Side-chain replacements in an antibody Fv designed against ribosomal protein uL18

The target was large ribosomal subunit protein uL18 from Chlamydiia, possibly a single domain of it.

Target sequence: MLTKRKNLHTKKAMRAKRVRKHIRGTSEKPRLCVVKTNKHIGVQIIDDDKGNTIAATSTLAKEFRTTEFNRKSKAAAQQLGTAIAEKAKEKGIEKIVFDRGASKYHGVLAALADAARKAGLKF

Starting Fv, numbered sequentially along each chain: VH: QVQLVQSGAEVKKPGSSVKVSCKASGYTFTSGGISWVRQAPGQGLEYLGYIFVLIGITNYNDKFKGRVTITADKSTSTAYMELSSLRSEDTAVYYCARSSGYSDDDDFNVWGQGTMVTVSS VL: DVVMTQSPLSLPVTLGQPASISCRSSQSLLAYDGNYDLYWFQQRPGQSPRRLIYKASNRDSGVPDRFSGSGSGTDFTLKISRVEAEDVGVYYCMQGFVYPFTFGQGTKLEIK

Predicted complex (target, then binder):
Amino acid sequence: MLTKRKNLHTKKAMRAKRVRKHIRGTSEKPRLCVVKTNKHIGVQIIDDDKGNTIAATSTLAKEFRTTEFNRKSKAAAQQLGTAIAEKAKEKGIEKIVFDRGASKYHGVLAALADAARKAGLKF
Amino acid sequence: QVQLVQSGAEVKKPGSSVKVSCKASGYTFTSGGISWVRQAPGQGLEYLGYIFVLIGITNYNDKFKGRVTITADKSTSTAYMELSSLRSEDTAVYYCARSSGYSDDDDFNVWGQGTMVTVSS
Amino acid sequence: DVVMTQSPLSLPVTLGQPASISCRSSQSLLAYDGNYDLYWFQQRPGQSPRRLIYKASNRDSGVPDRFSGSGSGTDFTLKISRVEAEDVGVYYCMQGFVYPFTFGQGTKLEIK
Repeated sequence: MLTKRKNLHTKKAMRAKRVRKHIRGTSEKPRLCVVKTNKHIGVQIIDDDKGNTIAATSTLAKEFRTTEFNRKSKAAAQQLGTAIAEKAKEKGIEKIVFDRGASKYHGVLAALADAARKAGLKF
Repeated sequence: QVQLVQSGAEVKKPGSSVKVSCKASGYTFTSGGISWVRQAPGQGLEYLGYIFVLIGITNYNDKFKGRVTITADKSTSTAYMELSSLRSEDTAVYYCARSSGYSDDDDFNVWGQGTMVTVSS
Repeated sequence: DVVMTQSPLSLPVTLGQPASISCRSSQSLLAYDGNYDLYWFQQRPGQSPRRLIYKASNRDSGVPDRFSGSGSGTDFTLKISRVEAEDVGVYYCMQGFVYPFTFGQGTKLEIK
């Protein structure tokens, strides 16, 4: 068991809270992580036990970069959510942990999450 | 004006296949998906599956396990639904509908006119 | 699959009177964007389905304001404030929360 040893002090509790909010995935229930920049979105499915990426796509990926979905938008997020769910299915992954970090489910993040859920990812 | 226009009615023998077309116009065909829904005479609506056009992702209702194939031709903006090993209970009107478009507001907002498929010996 | 249950299945209504149709889902339809993925369709005799309400409460353009949708979680309602002759048909709810999408059984609205 990994213990949260340092939840005793306000500053340590804030660090432990931030660490605790860094969600981990496993090989059976990997972590789905969204990366946003000013212009682009990326999504990865990560096995935190092995430290490798199981599946990924982005607005810069070959499948999107020459399309109208080549920049950050709700529409592009829907495409990415659908695509990452299919890539997960191809790898035999049905359940994931959605890592929204400190972000709320707004705009792009919500669109991606909803598309992935509609396509059959459970989280 | 967004439109979905389907192919004409068909009469089929049991054991054969049918392929219904759905031609889209008035929007970017690759921006979303096409769903297929059927309605047996006097009955309710039943979802068959979809295709997300840009990357060809499909999802099928397990009830039709292995009998339904949904495809799309980007060059003609046309989606297709093929149902194989037809049975008399497959007699229905088959609809296509726009789904998962540019905006969530577009889900199922446009339907084709329907294609009657009659399966009889 | 998410089960959608409508009631009533048959709804005779006097012209000019209100009508109410209930739809219940076997699980919450709350999406991450804060909306409910619940849709209402009208199918007039001999026609394709027509979307009336999307995301539980948003009325489509061109749908009369006598139609309204409400509800949350698993319980949803379509109301017609004053039924007109053109409202005859079958009404379906549908969940768009997870594939495969599923429909209620339909409610046949008739004028008494």

All structures were predicted, and every statement about binding rests on a computed assessment of their interfaces, not on measurement.

The first mutant, light-chain Asp33Arg in CDR-L1, was predicted to be very harmful. The aspartate had formed a backbone hydrogen bond with target Asp114, despite the proximity of their negative charges. Arginine might have seemed a natural partner for that carboxylate, yet the mutant could not be placed reliably on the target. Its long side chain may have disturbed the loop shape needed for the hydrogen bond. The starting design remained the parent sequence.

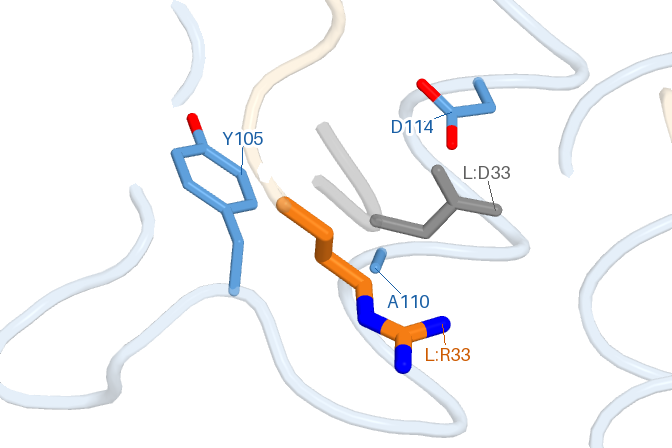
Light-chain Asp33Arg is overlaid on the parent pose near target Tyr105, Ala110 and Asp114, with the old side chain gray, the new one orange and target residues blue. Dashes in these pictures mark polar contacts in a single prediction; the text counts only contacts that most of the models share.

Heavy-chain Ser31Asp, in CDR-H1, was predicted to diminish binding sharply. The serine had only grazed target Glu68, Phe69 and Gln79, and no dependable binding mode emerged with aspartate in its place. Repulsion from target Glu68 was one plausible cause, and the cost of stripping water from a carboxylate beside an aromatic ring was another. The serine was retained.

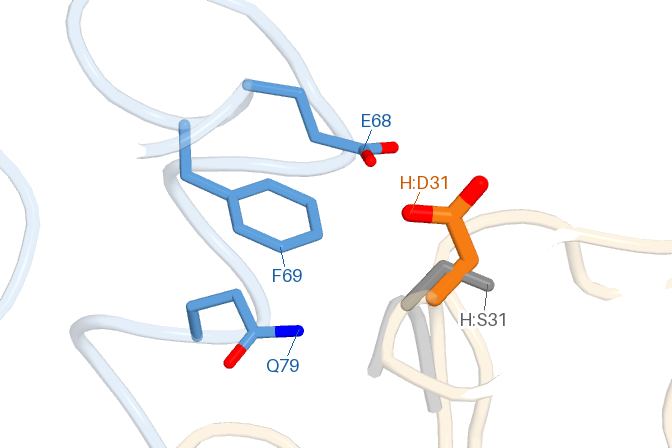
Heavy-chain Ser31Asp is overlaid on the parent pose beside target Glu68, Phe69 and Gln79.

With heavy-chain Asn59Phe, in CDR-H2, the modelled interface improved. Whereas asparagine had made only marginal contact with target Lys89 and Ala119, phenylalanine packed against Ala119, and light-chain Tyr99 gave up its own contact with that residue. The nonpolar ring probably covered the alanine methyl group more effectively. This mutant became the parent sequence.

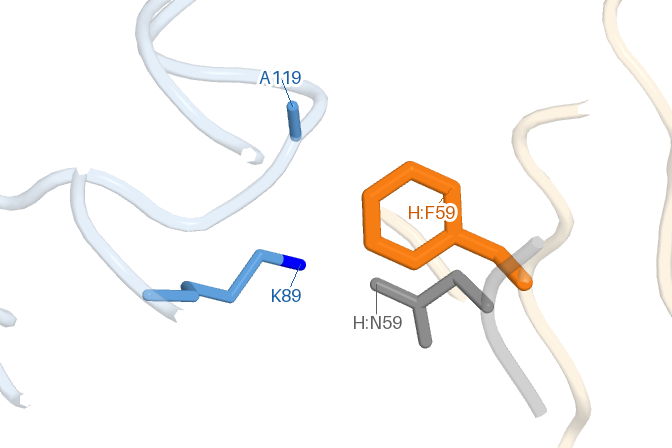
Heavy-chain Asn59Phe is shown with target Lys89 and Ala119.

Heavy-chain Asp104Glu + light-chain Tyr32Phe + Asp33Asn + Phe97Leu gave a much lower predicted affinity. In the parent sequence, heavy-chain Asp104 had scarcely reached target Lys74, but the light-chain residues were closely engaged. Light-chain Tyr32 lay against target Tyr105, Ala110, Ala113, Asp114 and Phe123 and, like its neighbour Asp33, made a backbone hydrogen bond with target Asp114. Light-chain Phe97 held target Arg117 through packing and a backbone hydrogen bond. The mutant had no trustworthy pose and was discarded, and its decline could not be assigned to any one replacement.

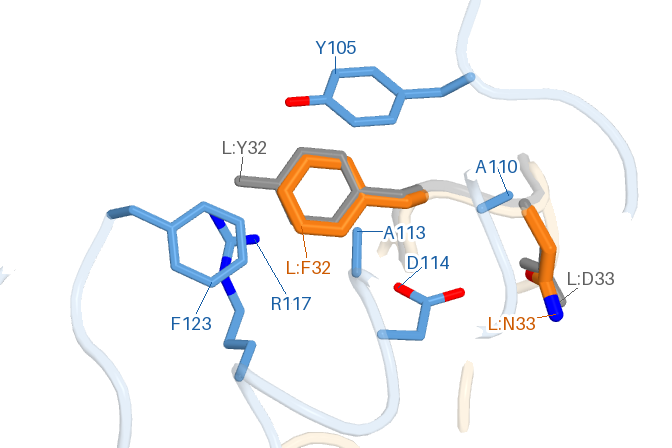
Light-chain Tyr32Phe + Asp33Asn is shown with target Tyr105, Ala110, Ala113, Asp114, Arg117 and Phe123.

Heavy-chain Ile57Arg, in CDR-H2, was predicted to be harmless but brought no advantage. Arginine preserved the isoleucine's packing against target Thr82 and Glu86, reached Ala83, and formed salt bridges with Glu63 and Glu86. Nearby, heavy-chain Phe52 gained contact with target Phe69, while heavy-chain Ile55 lost contact with target Phe64. The salt bridges may have repaid little more than the cost of desolvating and ordering a flexible, charged side chain. The parent sequence was unchanged.

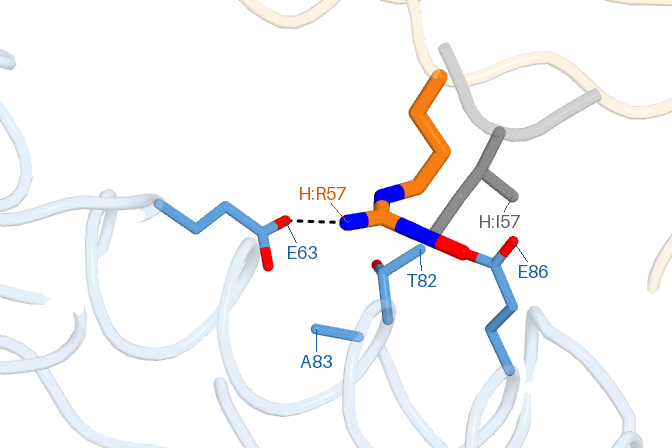
Heavy-chain Ile57Arg appears beside target Glu63, Thr82, Ala83 and Glu86.

Heavy-chain Ile55Leu, in the same loop, was predicted to boost binding. Isoleucine had rested against target Phe64 and Ala83, whereas leucine met Glu63 and Phe64. Because these side chains share a size and differ in branching, the gain probably reflected a better fit against the target loop. The replacement was carried forward.

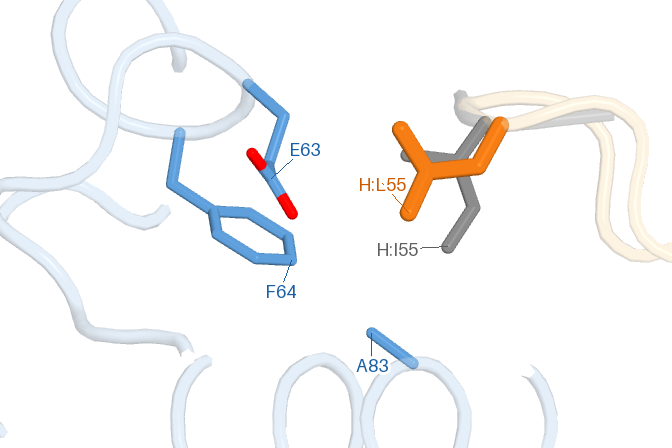
Heavy-chain Ile55Leu is drawn with target Glu63, Phe64 and Ala83.

When light-chain Phe97His was introduced into CDR-L3, the modelled interface deteriorated. Histidine kept both the packing and the backbone hydrogen bond with target Arg117 and added a further hydrogen bond to it. However, target Lys118 lost its contact with light-chain Phe101 and now lay near the like charge of light-chain Lys55. These changes may have outweighed the new bond, and the phenylalanine was kept.

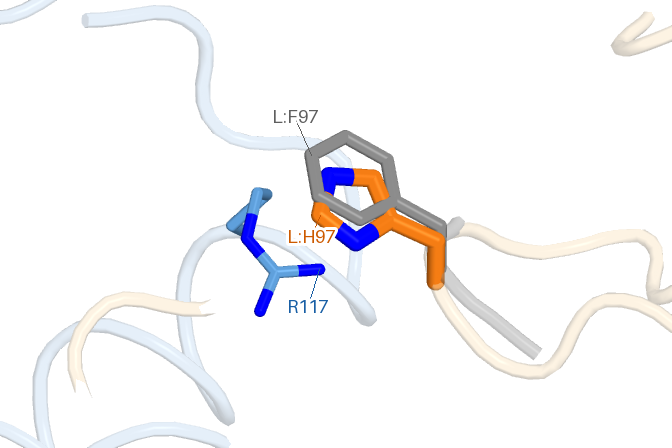
Light-chain Phe97His is shown against target Arg117.

For light-chain Val98Arg, also in CDR-L3, predicted affinity was lower. Valine had only brushed target Arg117 and Lys118, and arginine added no more than a glancing contact with Lys122. Light-chain Phe101 again lost its packing against target Lys118. That loss, together with an unpaired positive charge beside a basic patch, offered a likely explanation. The replacement was not adopted.

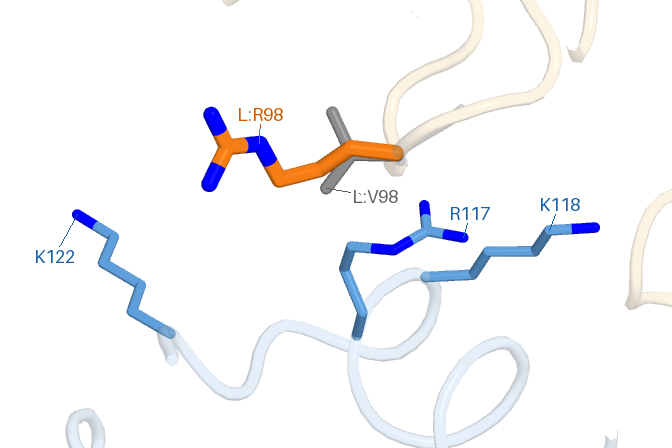
Light-chain Val98Arg appears with target Arg117, Lys118 and Lys122.

Light-chain Val98Leu left predicted affinity essentially unchanged. Leucine reached far enough to pack against target Arg117, which valine had hardly engaged, but this extra contact apparently contributed little. Valine stayed in the parent sequence.

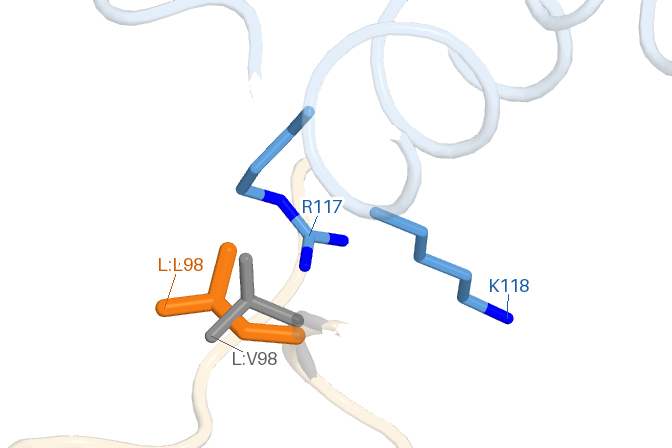
Light-chain Val98Leu is drawn beside target Arg117 and Lys118.

Light-chain Phe97Glu was predicted to diminish binding severely. Although glutamate could in principle have paired with target Arg117, no reliable complex was obtained. Taken with the histidine mutant, this suggested that a nonpolar ring lying along the arginine was worth more here than a polar or oppositely charged partner. The mutant was set aside.

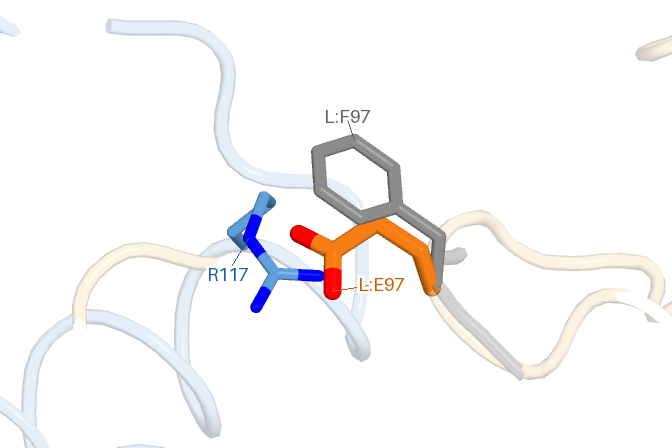
Light-chain Phe97Glu is overlaid on the parent pose next to target Arg117.

Heavy-chain Leu54Ile + Ile57Arg + Asp104Ser + light-chain Tyr36Asn was predicted to be helpful. Heavy-chain Ile54 touched only target Phe69, where leucine had also reached Phe64 and Thr67. Heavy-chain Arg57 kept the packing against target Thr82 and Glu86 and added a salt bridge to Glu86 and a hydrogen bond to Gln79. Its neighbours also changed partners: heavy-chain Phe52 exchanged target Thr82 for Phe69, and heavy-chain Leu55 exchanged target Phe64 for Phe69 and Gln79. Neither heavy-chain position 104 nor light-chain position 36 had a persistent target contact before or after. The contacts thus pointed to CDR-H2, although this mutant alone could not apportion the credit. All four replacements entered the parent sequence.

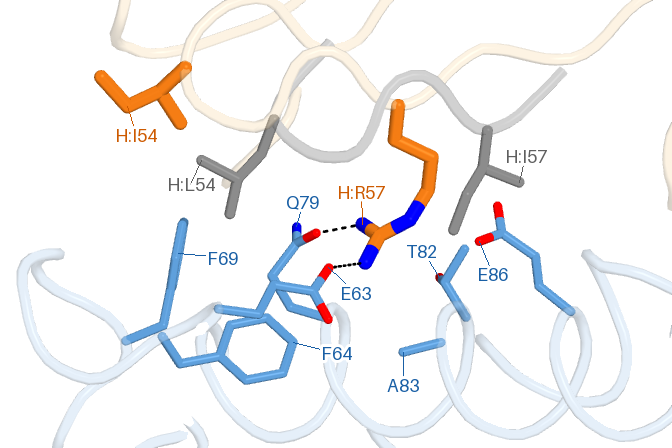
Heavy-chain Leu54Ile + Ile57Arg is shown among target residues including Phe64, Phe69, Gln79, Thr82 and Glu86.

The reversion heavy-chain Arg57Ile lowered predicted affinity. Isoleucine still lay against target Thr82 and Glu86 but could make neither the salt bridge nor the hydrogen bond. Heavy-chain Phe52 and Leu55 both lost target Phe69, and the leucine also lost target Gln79, while the loop picked up contacts with target Glu63, Thr67 and Thr82. Arginine therefore contributed in this background and was retained. Since it had earlier paired with target Glu86 to no benefit, its value probably depended on the bond to target Gln79 and on the packing of its altered neighbours.

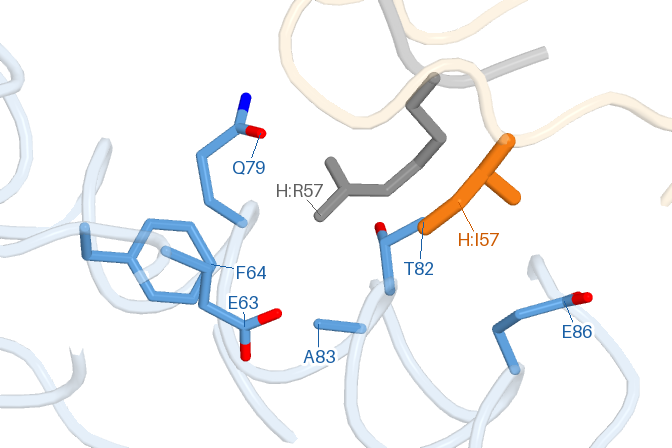
Heavy-chain Arg57Ile is drawn with target Glu63, Phe64, Gln79, Thr82, Ala83 and Glu86.

Light-chain Val98Arg, repeated in the current parent sequence, was predicted to be harmless, though without benefit. Valine by now packed against target Lys118. Arginine instead lay along target Arg117 and hydrogen-bonded to the target backbone at Arg117 and Leu121, and this time light-chain Phe101 kept its contact. These differences may have offset the unfavorable charge. The replacement was not carried forward.

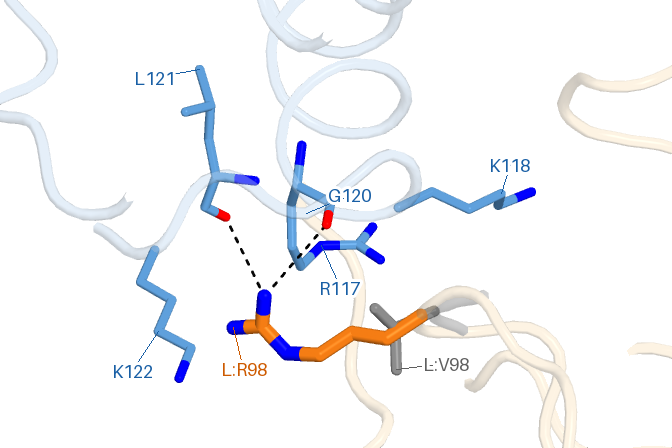
Light-chain Val98Arg is shown near target Arg117, Lys118, Gly120, Leu121 and Lys122.

With light-chain Ala31Arg + Tyr32Phe + Phe97Trp + Phe101Tyr, the modelled interface deteriorated greatly. Light-chain Arg31, replacing a barely engaged alanine, formed a salt bridge with target Asp114 but approached the positive charge of target Lys118. Light-chain Phe32 lost target Tyr105 and gained Arg117, and light-chain Tyr101 added a hydrogen bond to target Lys118. Light-chain Trp97 still packed against target Arg117 but lacked the backbone hydrogen bond, and the salt bridge from light-chain Asp37 to that arginine disappeared. A weakened hold on target Arg117 may have outweighed the new polar contacts, but no single replacement was isolated. The parent sequence was kept.

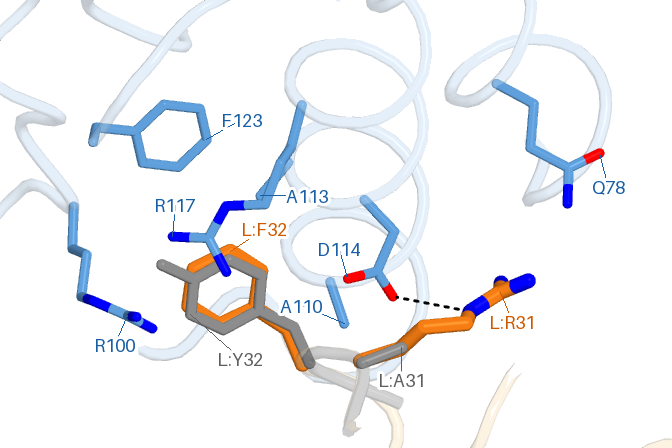
Light-chain Ala31Arg + Tyr32Phe appears among target residues including Ala110, Ala113, Asp114, Arg117 and Phe123.

The best design overall carried heavy-chain Leu54Ile + Ile55Leu + Ile57Arg + Asn59Phe + Asp104Ser + light-chain Tyr36Asn. Its interface was modelled with confidence, and its predicted affinity was far higher than that of the starting Fv.

Final sequence: VH: QVQLVQSGAEVKKPGSSVKVSCKASGYTFTSGGISWVRQAPGQGLEYLGYIFVILGRTFYNDKFKGRVTITADKSTSTAYMELSSLRSEDTAVYYCARSSGYSSDDDFNVWGQGTMVTVSS VL: DVVMTQSPLSLPVTLGQPASISCRSSQSLLAYDGNNDLYWFQQRPGQSPRRLIYKASNRDSGVPDRFSGSGSGTDFTLKISRVEAEDVGVYYCMQGFVYPFTFGQGTKLEIK

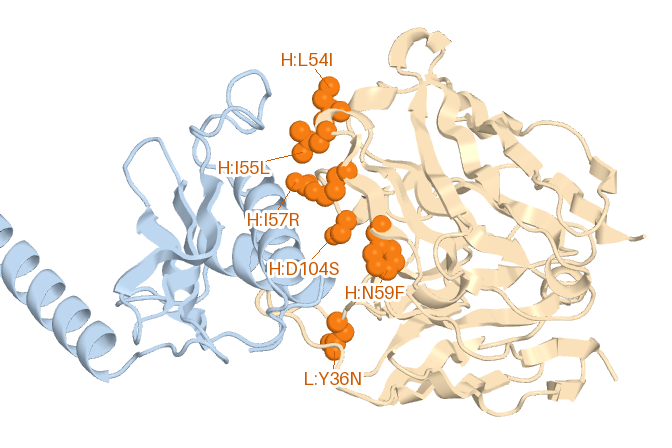
The whole final complex is shown with the target pale blue, the binder pale orange and the side chains that differ from the start as orange spheres.

Taken together, the predictions favored a binder that engaged two patches of the target. Around target Phe69 and Gln79, they favored well-fitted nonpolar side chains, supplied by heavy-chain Phe52, Ile54 and Leu55, with heavy-chain Tyr102 covering target Glu68, Phe69 and Ala75. Given those neighbours, arginine was preferred at heavy-chain position 57, where it linked target Gln79 and Glu86. Phenylalanine was favored over asparagine at heavy-chain position 59, although its packing against target Ala119 was not among the main final contacts.

Around target Asp114, Arg117 and Lys118, the predictions favored keeping the aromatic light-chain residues Tyr32, Phe97, Tyr99 and Phe101, the salt bridge from light-chain Asp37, and the backbone hydrogen bonds at light-chain positions 32, 33, 96, 97 and 99. Light-chain position 98 accepted valine or leucine, while arginine there was neutral at best. The replacements to avoid were aspartate at heavy-chain position 31, arginine at light-chain position 33, histidine or glutamate at light-chain position 97, and simultaneous changes to the closely engaged light-chain residues. Across this charged surface, adding a complementary charge did not by itself raise predicted affinity, and preserving packing and backbone hydrogen bonds appeared to matter more.